Designing a nanobody against a Mycobacteriales N-acetyltransferase

The surface this nanobody covers on its target, an N-acetyltransferase from Mycobacteriales, comprises one face of a helix, a strand near the N-terminus, and a second, short helix with its adjoining loops. Structures and effects on binding are all computational predictions, not measurements.

Target sequence: MTDISVAHAEAIRRYEIHVDDAIAGFAEYLDSDDRRIFFHTEIGEEYGGQGLGSTLIQEAVVDTIRSGKRIVPICSFVAKYLEKNPAYSEHVAEVTQEDRDLVADAAP

Starting nanobody: QVQLVESGGGLAKPGGSLRLSCVATGTILKIPYMGWYRQAPGKDRELVAEIMRGGSTNYADSVKGRFTISRDDAKNAVYLQMSDLKSEDTAVYYCNILAEVRRGGLLELGEYWGQGTRVTVSS

Predicted starting complex, target first:
């Protein structure tokens, strides 16, 4: 009945977690060189408490690593996930002011 | 030390079926990623199918609807059910994983590949 999957919507630079056919949440990023800068993560209020955020971020992080990129965790959701999952630490880059400036400049 | 053991390859006729298995052995905490790749003679290795620990799957267009990937985390195993086999499926198939391991007291991700299992589809 319940089908949970993570899709990479590359054209709009985000990972989406789907519950059946509905988007339950997403993680947005910007790419700069080998850096994938995660700056915003949402899980819909009605989907909270189901582990969907951890599933979304794990799959996003794994895909990022397999793409040959480092993870830049501006978003607190991603940062907290990485703190709890130290196996990924070699693939995590320090957040810099340049990263923050890029995110600010790209804001609508 | 992580090792991958692939099995289930062999000779099949067009339209036939095979089931590939890959079992990871060693001290493994969890496996976020498992996949099957293949390499035909004279071609680059290509992704066939992949599956995340959360269950999300992706397939090469050439195998969609014919192949199914699955995993069994209790056995640290990944499977590829191949149906409606075609001659262009002839290749060496490789199992690939990213596994969380402890090395020297540190947690890290390691990437591991199997040695390959040959699939030949011919009449």
């Amino acid at each position: 009945m319940t089908d949970i999957s993570v899709a990479h919507a590359e054209a709009i630079r985000r990972y989406e977690i789907h519950v059946d056919d509905a988007i339950a949440g997403f993680a947005e990023y910007l790419d700069s060189d080998d850096r994938r800068i995660f700056f915003h993560t949402e899980i819909g209020e009605e989907y909270g408490g189901q582990g969907l955020g951890s599933t979304l971020i794990q799959e996003a992080v794994v895909d990022t690593i397999r793409s040959g990129k480092r993870i830049v965790p501006i978003c607190s959701f991603v940062a907290k996930y990485l703190e709890k999952n130290p196996a990924y630490s070699e693939h995590v880059a320090e957040v810099t002011q340049e990263d923050r400036d890029l995110v600010a400049d790209a804001a609508p | 030390q992580v090792q991958l053991v692939e099995s289930g390859g062999g000779l099949a006729k067009p339209g036939g079926s095979l089931r590939l298995s890959c079992v990871a052995t060693g001290t493994i905490l969890k496996i976020p990623y498992m996949g099957w790749y293949r390499q035909a003679p004279g071609k680059d290795r290509e992704l066939v199918a992949e599956i995340m620990r959360g269950g999300s799957t992706n397939y090469a267009d050439s195998v969609k609807g014919r192949f199914t990937i699955s995993r069994d985390d209790a056995k640290n195993a990944v499977y590829l059910q191949m149906s409606d086999l075609k001659s262009e499926d002839t290749a060496v198939y490789y199992c690939n994983i990213l596994a969380e391991v402890r090395r020297g007291g540190l947690l890290e991700l390691g990437e591991y590949w199997g040695q390959g299992t040959r699939v030949t589809v011919s009449s």

Residues are numbered sequentially along each chain, without an antibody numbering scheme. Every mutation is in the nanobody, and each variant is made from and compared with the incumbent, the best design so far.

1. Will the variant with Met52 to Leu and Leu107 to Glu bind worse? Prediction: yes, much worse. In CDR2, Leu52 keeps methionine's contacts with target Glu59 and Val62 and adds Asp63, while Glu107 in CDR3 only grazes target Pro86 and Ala87, where leucine packs. The nanobody's Ser56 loses its hydrogen bonds to target Glu59 and the Val6 backbone, which may outweigh new packing elsewhere.

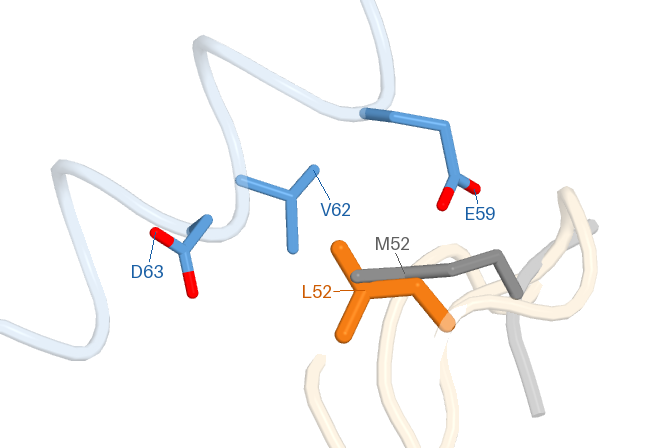
Met52 to Leu beside target Glu59, Val62 and Asp63, with the old side chain gray, the new one orange and target residues blue. Only one of the repeated predictions is pictured each time, with dashes for its possible hydrogen bonds; the text follows the consensus of the predictions, so the two can differ.

2. Is the Leu98 to Asp variant a stronger binder than the incumbent? Prediction: no, far weaker. Leu98 in CDR3 lies against target Arg66. Aspartate could in principle pair with arginine, yet no reliable complex emerges, perhaps because burying a short, charged side chain here is costly.

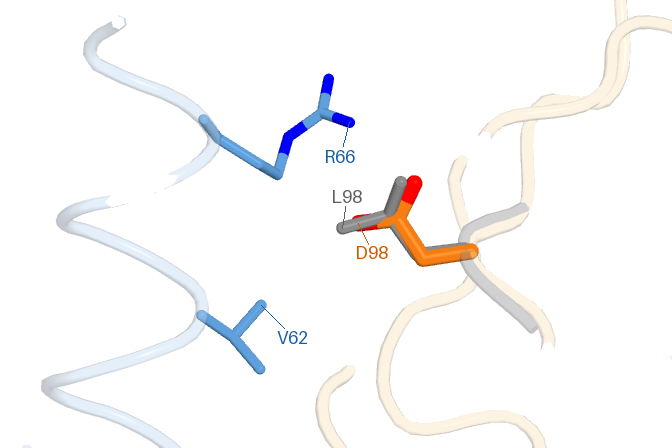
Leu98 to Asp, overlaid on the incumbent's pose, with target Val62 and Arg66.

3. How does Leu107 to Arg affect binding? Prediction: unfavourably; binding suffers. Arginine rests on target Pro86 and Ala87 just as leucine does, so the contacts do not explain the decline.

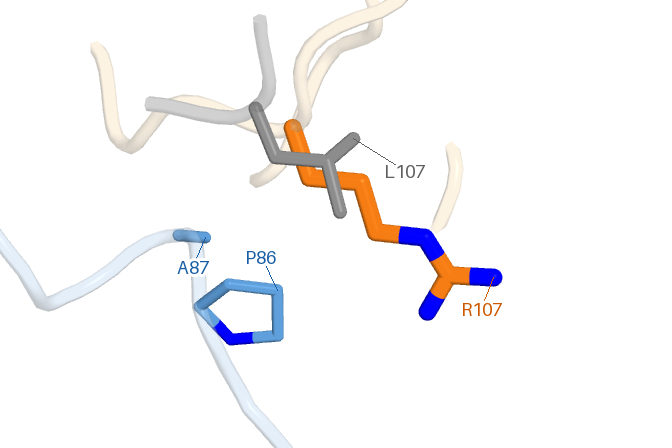
Leu107 to Arg beside target Pro86 and Ala87.

4. With Glu100 to Arg and Leu107 to Met, is binding tightened or loosened? Prediction: greatly loosened. In the incumbent, Glu100 of CDR3 touches target Ala87 and hydrogen-bonds to Tyr88. The variant has no dependable pose. Reversing the charge could break that bond, though Met107 may share the blame.

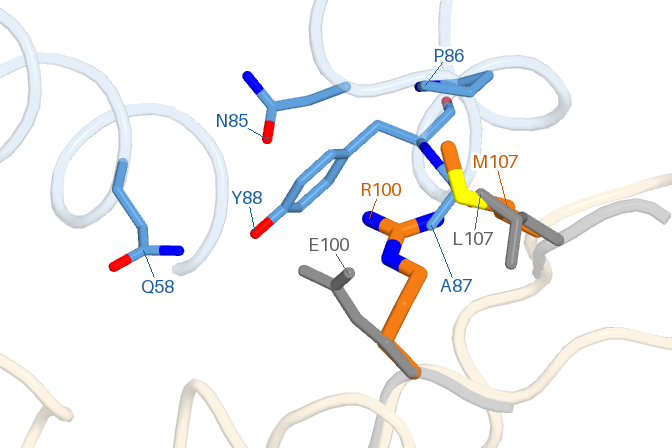
Glu100 to Arg and Leu107 to Met, overlaid on the incumbent's pose, near target Pro86, Ala87 and Tyr88.

5. Would Leu109 to Phe be worth keeping? Prediction: no, binding declines sharply. Leu109 in CDR3 packs against target Tyr88 and makes a backbone-to-backbone hydrogen bond with Ala87. With phenylalanine the nanobody cannot be placed reliably, suggesting that a rigid ring does not fit where leucine sits.

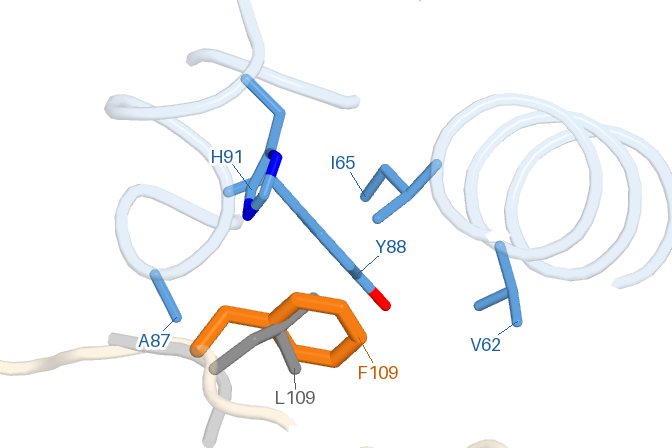
Leu109 to Phe among target Ile65, Ala87 and Tyr88.

6. Up, down or flat: binding after Ser56 to Thr and Leu107 to Glu? Prediction: up. Thr56 in CDR2 preserves serine's packing on target Ser5 and its hydrogen bonds to Glu59 and the Val6 backbone; its extra methyl may steady the hydroxyl. Glu107 lies against target Pro86 and Ala87. The nanobody's Pro32 gains packing on target Gln58 and Val62, and its Glu100 on target Tyr88. Neither mutation can be credited alone, and both enter the incumbent.

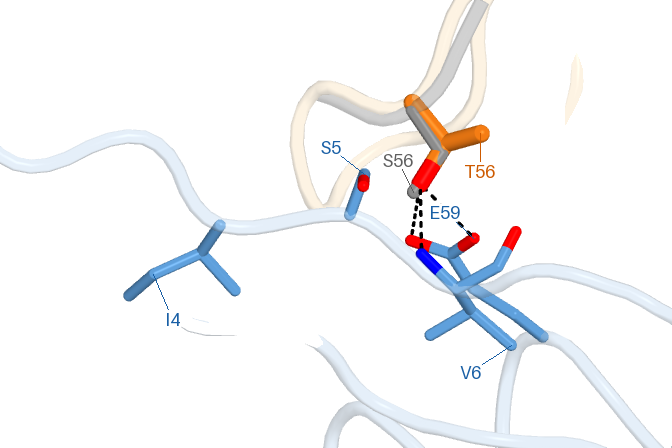
Ser56 to Thr beside target Ser5, Val6 and Glu59.

7. Will the variant with Tyr33 to Glu and Glu108 to Trp bind worse? Prediction: yes, far worse. Tyr33 in CDR1 packs on and hydrogen-bonds to target Arg66; Glu33 forms a salt bridge there and touches Val62. Trp108 in CDR3 removes a like-charge pairing with target Glu90 but makes little contact, and the nanobody's Pro32 leaves target Val62. Better charge matching apparently cannot offset the lost ring, the added bulk, or both.

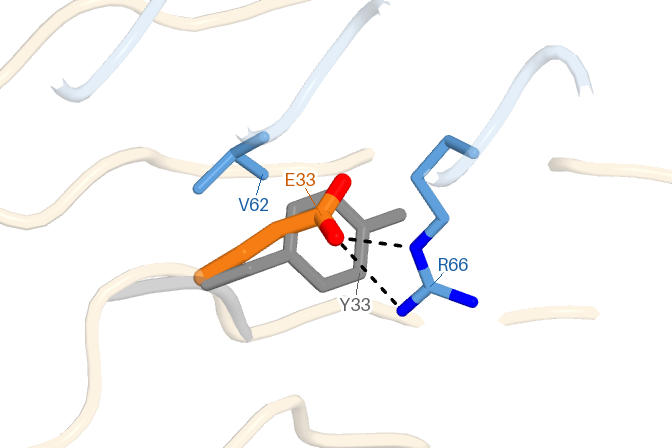
Tyr33 to Glu beside target Val62 and Arg66.

8. Is the variant with Tyr33 to Asn and Glu50 to Asn stronger than the incumbent? Prediction: no, much weaker. No convincing complex forms. The pair removes both a ring packed on target Arg66 and a CDR2 negative charge at the edge of that residue's reach, and either loss could matter.

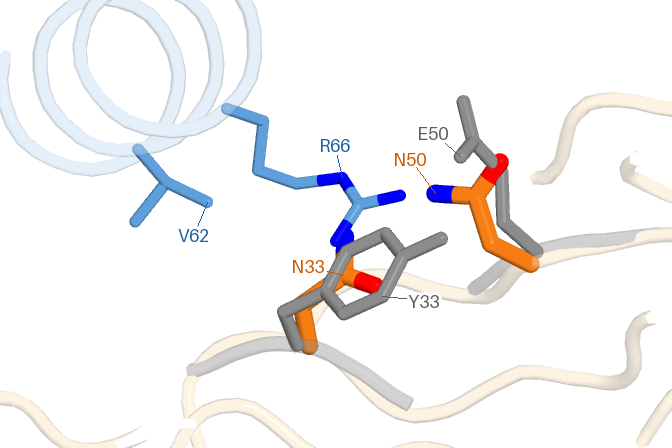
Tyr33 to Asn and Glu50 to Asn, overlaid on the incumbent's pose, with target Val62 and Arg66.

9. What do Met52 to His and Thr56 to Asp do to binding? Prediction: it suffers badly. His52 retains the packing on target Glu59 and Val62. Asp56 keeps the bond to the target's Val6 backbone but trades the one to Glu59 for a probable repulsion between negative charges. The nanobody's Glu100 also loses its hold on target Tyr88.

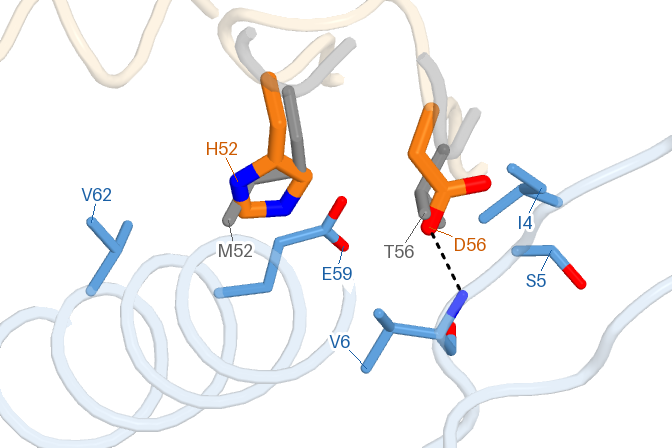
Met52 to His and Thr56 to Asp near target Ser5, Val6, Glu59 and Val62.

10. Do Pro32 to Val and Tyr33 to Met tighten or loosen binding? Prediction: they loosen it considerably. These CDR1 positions go from packing on target Gln58, Val62 and Arg66 to merely brushing them. CDR2 picks up contacts with target Gln58 and Ile4, but hydrogen bonds to target Val6 and Tyr88 vanish, suggesting that the whole interface shifts.

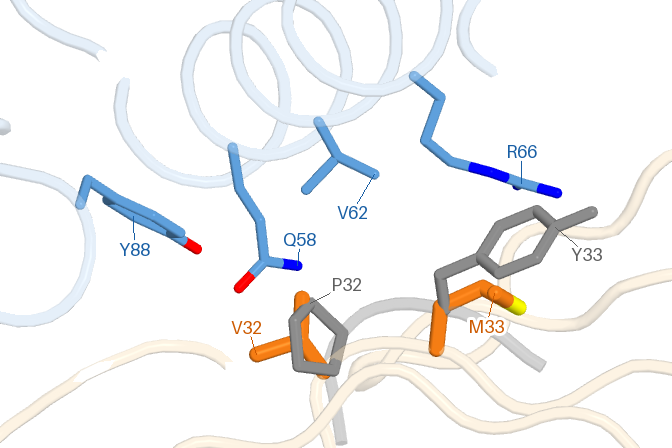
Pro32 to Val and Tyr33 to Met near target Gln58, Val62, Arg66 and Tyr88.

11. Would Met52 to Asn with Glu107 to Met be worth adopting? Prediction: no, binding falls steeply. The variant finds no trustworthy pose. Short, polar asparagine may cover target Val62 and Glu59 poorly, although the effect of Met107, replacing a contact with target Pro86 and Ala87, cannot be separated.

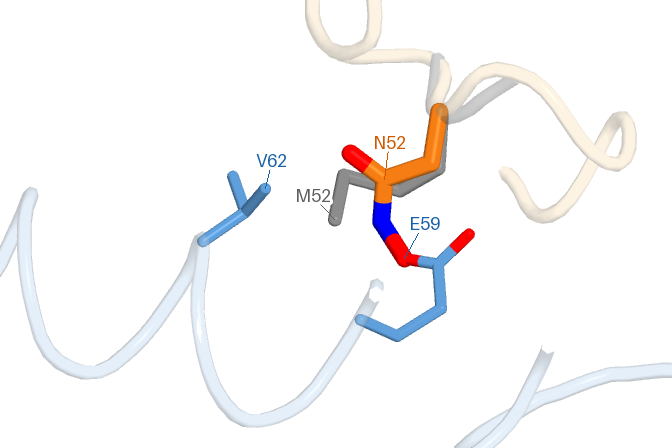
Met52 to Asn beside target Glu59 and Val62.

12. Up, down or flat after Thr56 to Tyr and Leu109 to Phe? Prediction: far down. The binding position becomes uncertain, as it does with Phe109 alone. Leu109 fits against target Ile65 and Tyr88 in this incumbent, and tyrosine is probably too long to reproduce Thr56's hydrogen bonds.

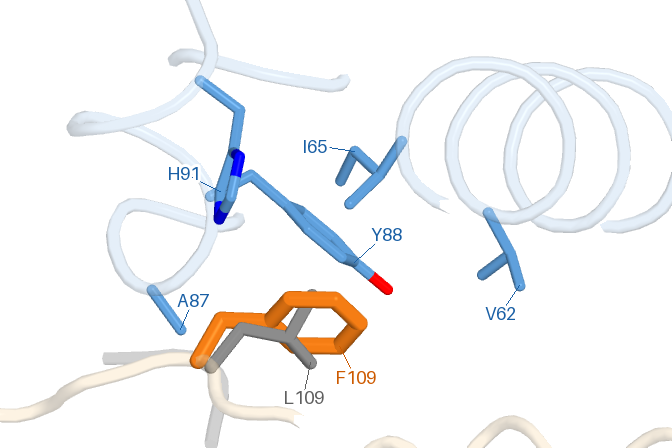
Leu109 to Phe among target Ile65, Ala87 and Tyr88.

13. Will the variant with Asn96 to Lys and Glu107 to Ile bind worse? Prediction: yes, markedly. Lys96 in CDR3, like asparagine in the incumbent, scarcely reaches target Arg66, but brings positive charge near it. Ile107 keeps target Ala87 and loses Pro86. The nanobody's Tyr33 loses its bond to Arg66, and its Glu50 approaches the like-charged target Asp63; both changes may hurt.

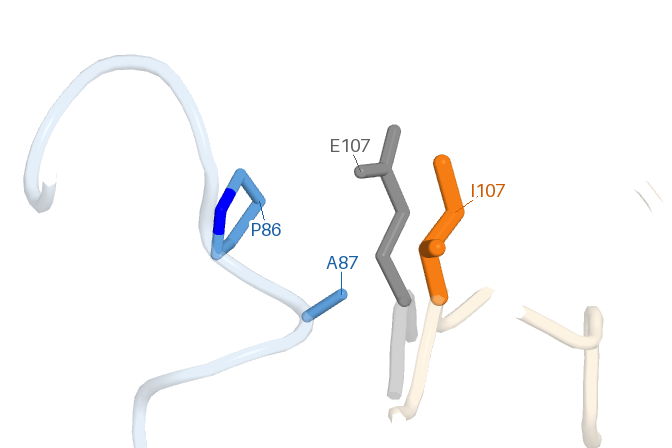
Glu107 to Ile beside target Pro86 and Ala87.

14. Is the Tyr33 to Trp variant stronger than the incumbent? Prediction: yes, stronger. Tryptophan gives up the hydrogen bond to target Arg66 but packs on both Arg66 and Val62. A broad aromatic face, well suited to arginine and valine, seems worth more than that bond. Trp33 joins the incumbent.

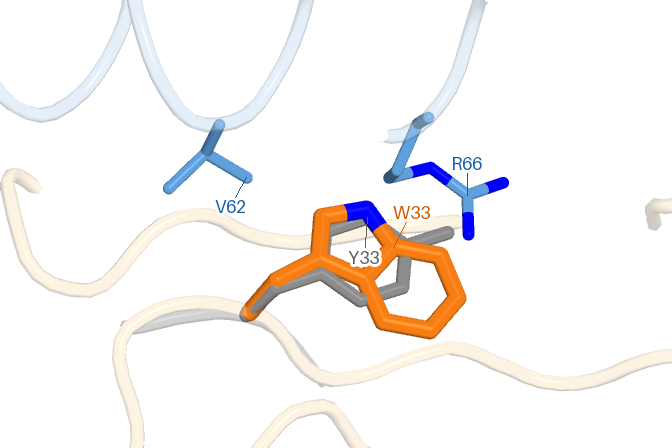
Tyr33 to Trp beside target Val62 and Arg66.

15. How does Glu108 to Leu affect binding? Prediction: it is essentially unaltered. Leucine removes the negative charge near target Glu90 but only skims Ala87. Relieving that repulsion is apparently not enough, and Glu108 stays.

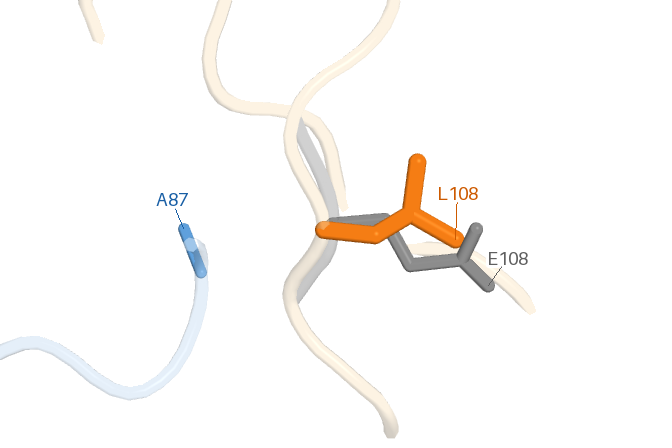
Glu108 to Leu near target Ala87.

16. With Glu100 to Tyr and Leu109 to Gly, is binding tightened or loosened? Prediction: severely loosened. Both original residues grip target Ala87 and Tyr88, and without them no credible pose remains. Glycine could still make the backbone bond, but it leaves no side chain against target Ile65 and Tyr88 and may make the loop floppier.

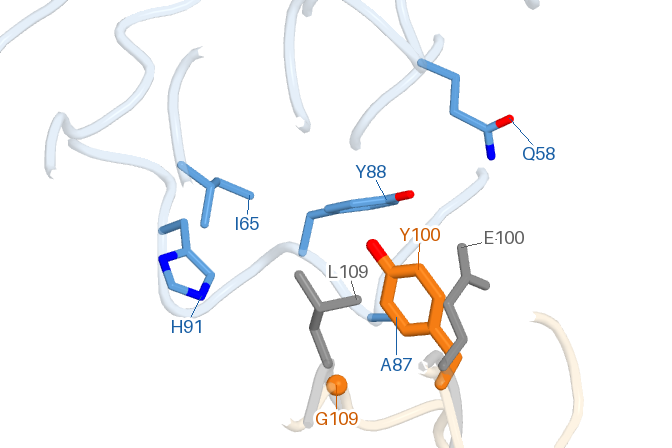
Glu100 to Tyr and Leu109 to Gly, overlaid on the incumbent's pose, near target Ile65, Ala87 and Tyr88.

17. Would Gly55 to Lys with Thr56 to Arg be worth keeping? Prediction: no, binding drops heavily. Lys55 in CDR2 hardly touches target Glu59, much like glycine. Arg56 forms a salt bridge with target Asp63 but abandons the hydrogen bonds to Val6 and Glu59, seemingly a poor exchange.

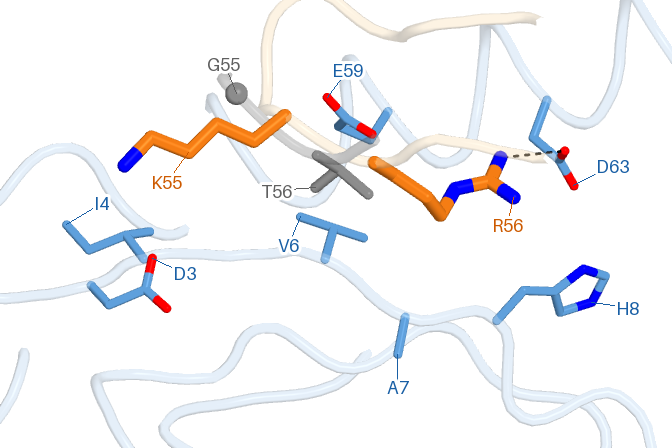
Gly55 to Lys and Thr56 to Arg near target Val6, Glu59 and Asp63.

18. Up, down or flat after Trp33 to Tyr and Thr56 to Gly? Prediction: well down. Tyr33 touches target Val62 and regains its bond to Arg66, but reverses an earlier predicted gain. Gly56 bonds to target Glu59 through its backbone and loses Val6, which probably adds to the cost. The nanobody's Leu109 also slips off target Ile65.

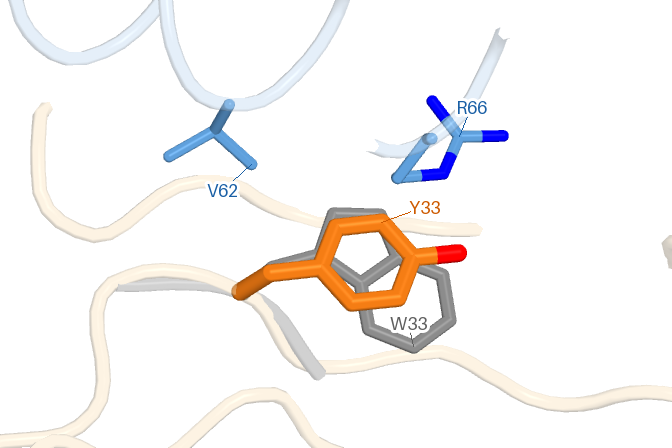
Trp33 to Tyr beside target Val62 and Arg66.

19. Will the variant with Met52 to Phe and Glu108 to Arg bind worse? Prediction: no, better. Phe52 covers target Glu59 and Val62 and extends to Asp63, while Arg108 turns the like-charge pairing with target Glu90 into a salt bridge. Together they appear to outweigh packing lost by the nanobody's Leu98, Glu100 and Leu109, though their shares are unknown. Both are carried forward.

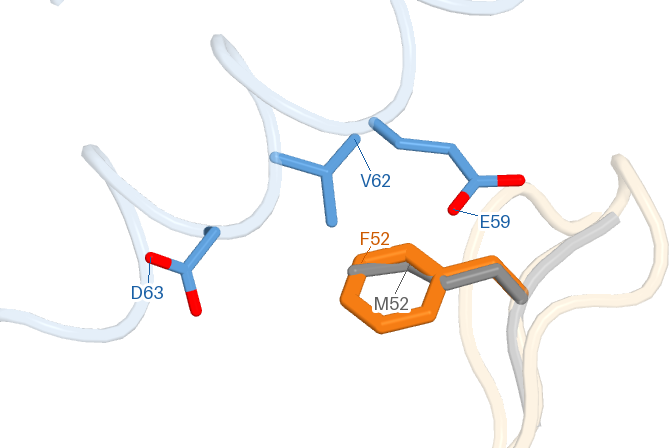
Met52 to Phe beside target Glu59, Val62 and Asp63.

Variant 19 is the best design overall and is predicted to bind far better than the start, with a confidently modelled interface. It carries Tyr33 to Trp, Met52 to Phe, Ser56 to Thr, Leu107 to Glu and Glu108 to Arg.

Final nanobody: QVQLVESGGGLAKPGGSLRLSCVATGTILKIPWMGWYRQAPGKDRELVAEIFRGGTTNYADSVKGRFTISRDDAKNAVYLQMSDLKSEDTAVYYCNILAEVRRGGLERLGEYWGQGTRVTVSS

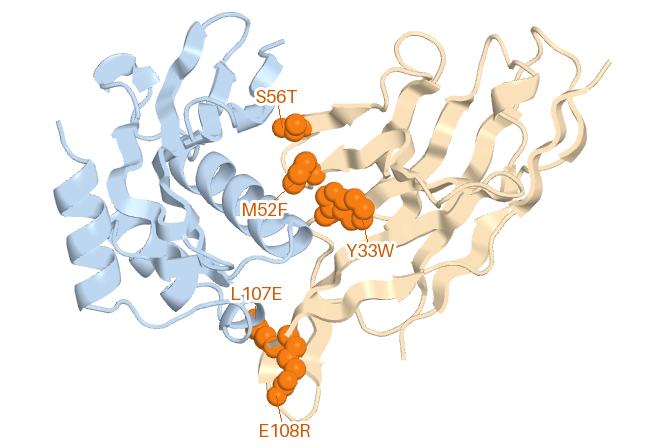
The final complex, with the target pale blue, the nanobody pale orange and side chains that differ from the start shown as orange spheres.

What does this target want from a binder? Along the helix bearing target Glu59, Val62 and Arg66, the predictions favor aromatic cover: tryptophan at nanobody position 33 and, tested only alongside Arg108, phenylalanine at 52. The nanobody's Pro32 adds packing, while its Tyr37 and Glu50 give target Arg66 polar partners. Position 56 favors a small hydroxyl side chain that bridges target Glu59 and the Val6 backbone. In CDR3, the predictions favor keeping Glu100 and Leu109 against target Ala87 and Tyr88, with Glu107 on Pro86 and Ala87, and Arg108 facing Glu90.

The clearest things to avoid are aspartate at nanobody position 98, arginine at 107 and phenylalanine at 109, each predicted to weaken binding on its own. Variants lacking a ring at 33 or a small hydroxyl side chain at 56 also fare badly in the models, always with a second mutation, and even a new salt bridge does not rescue them.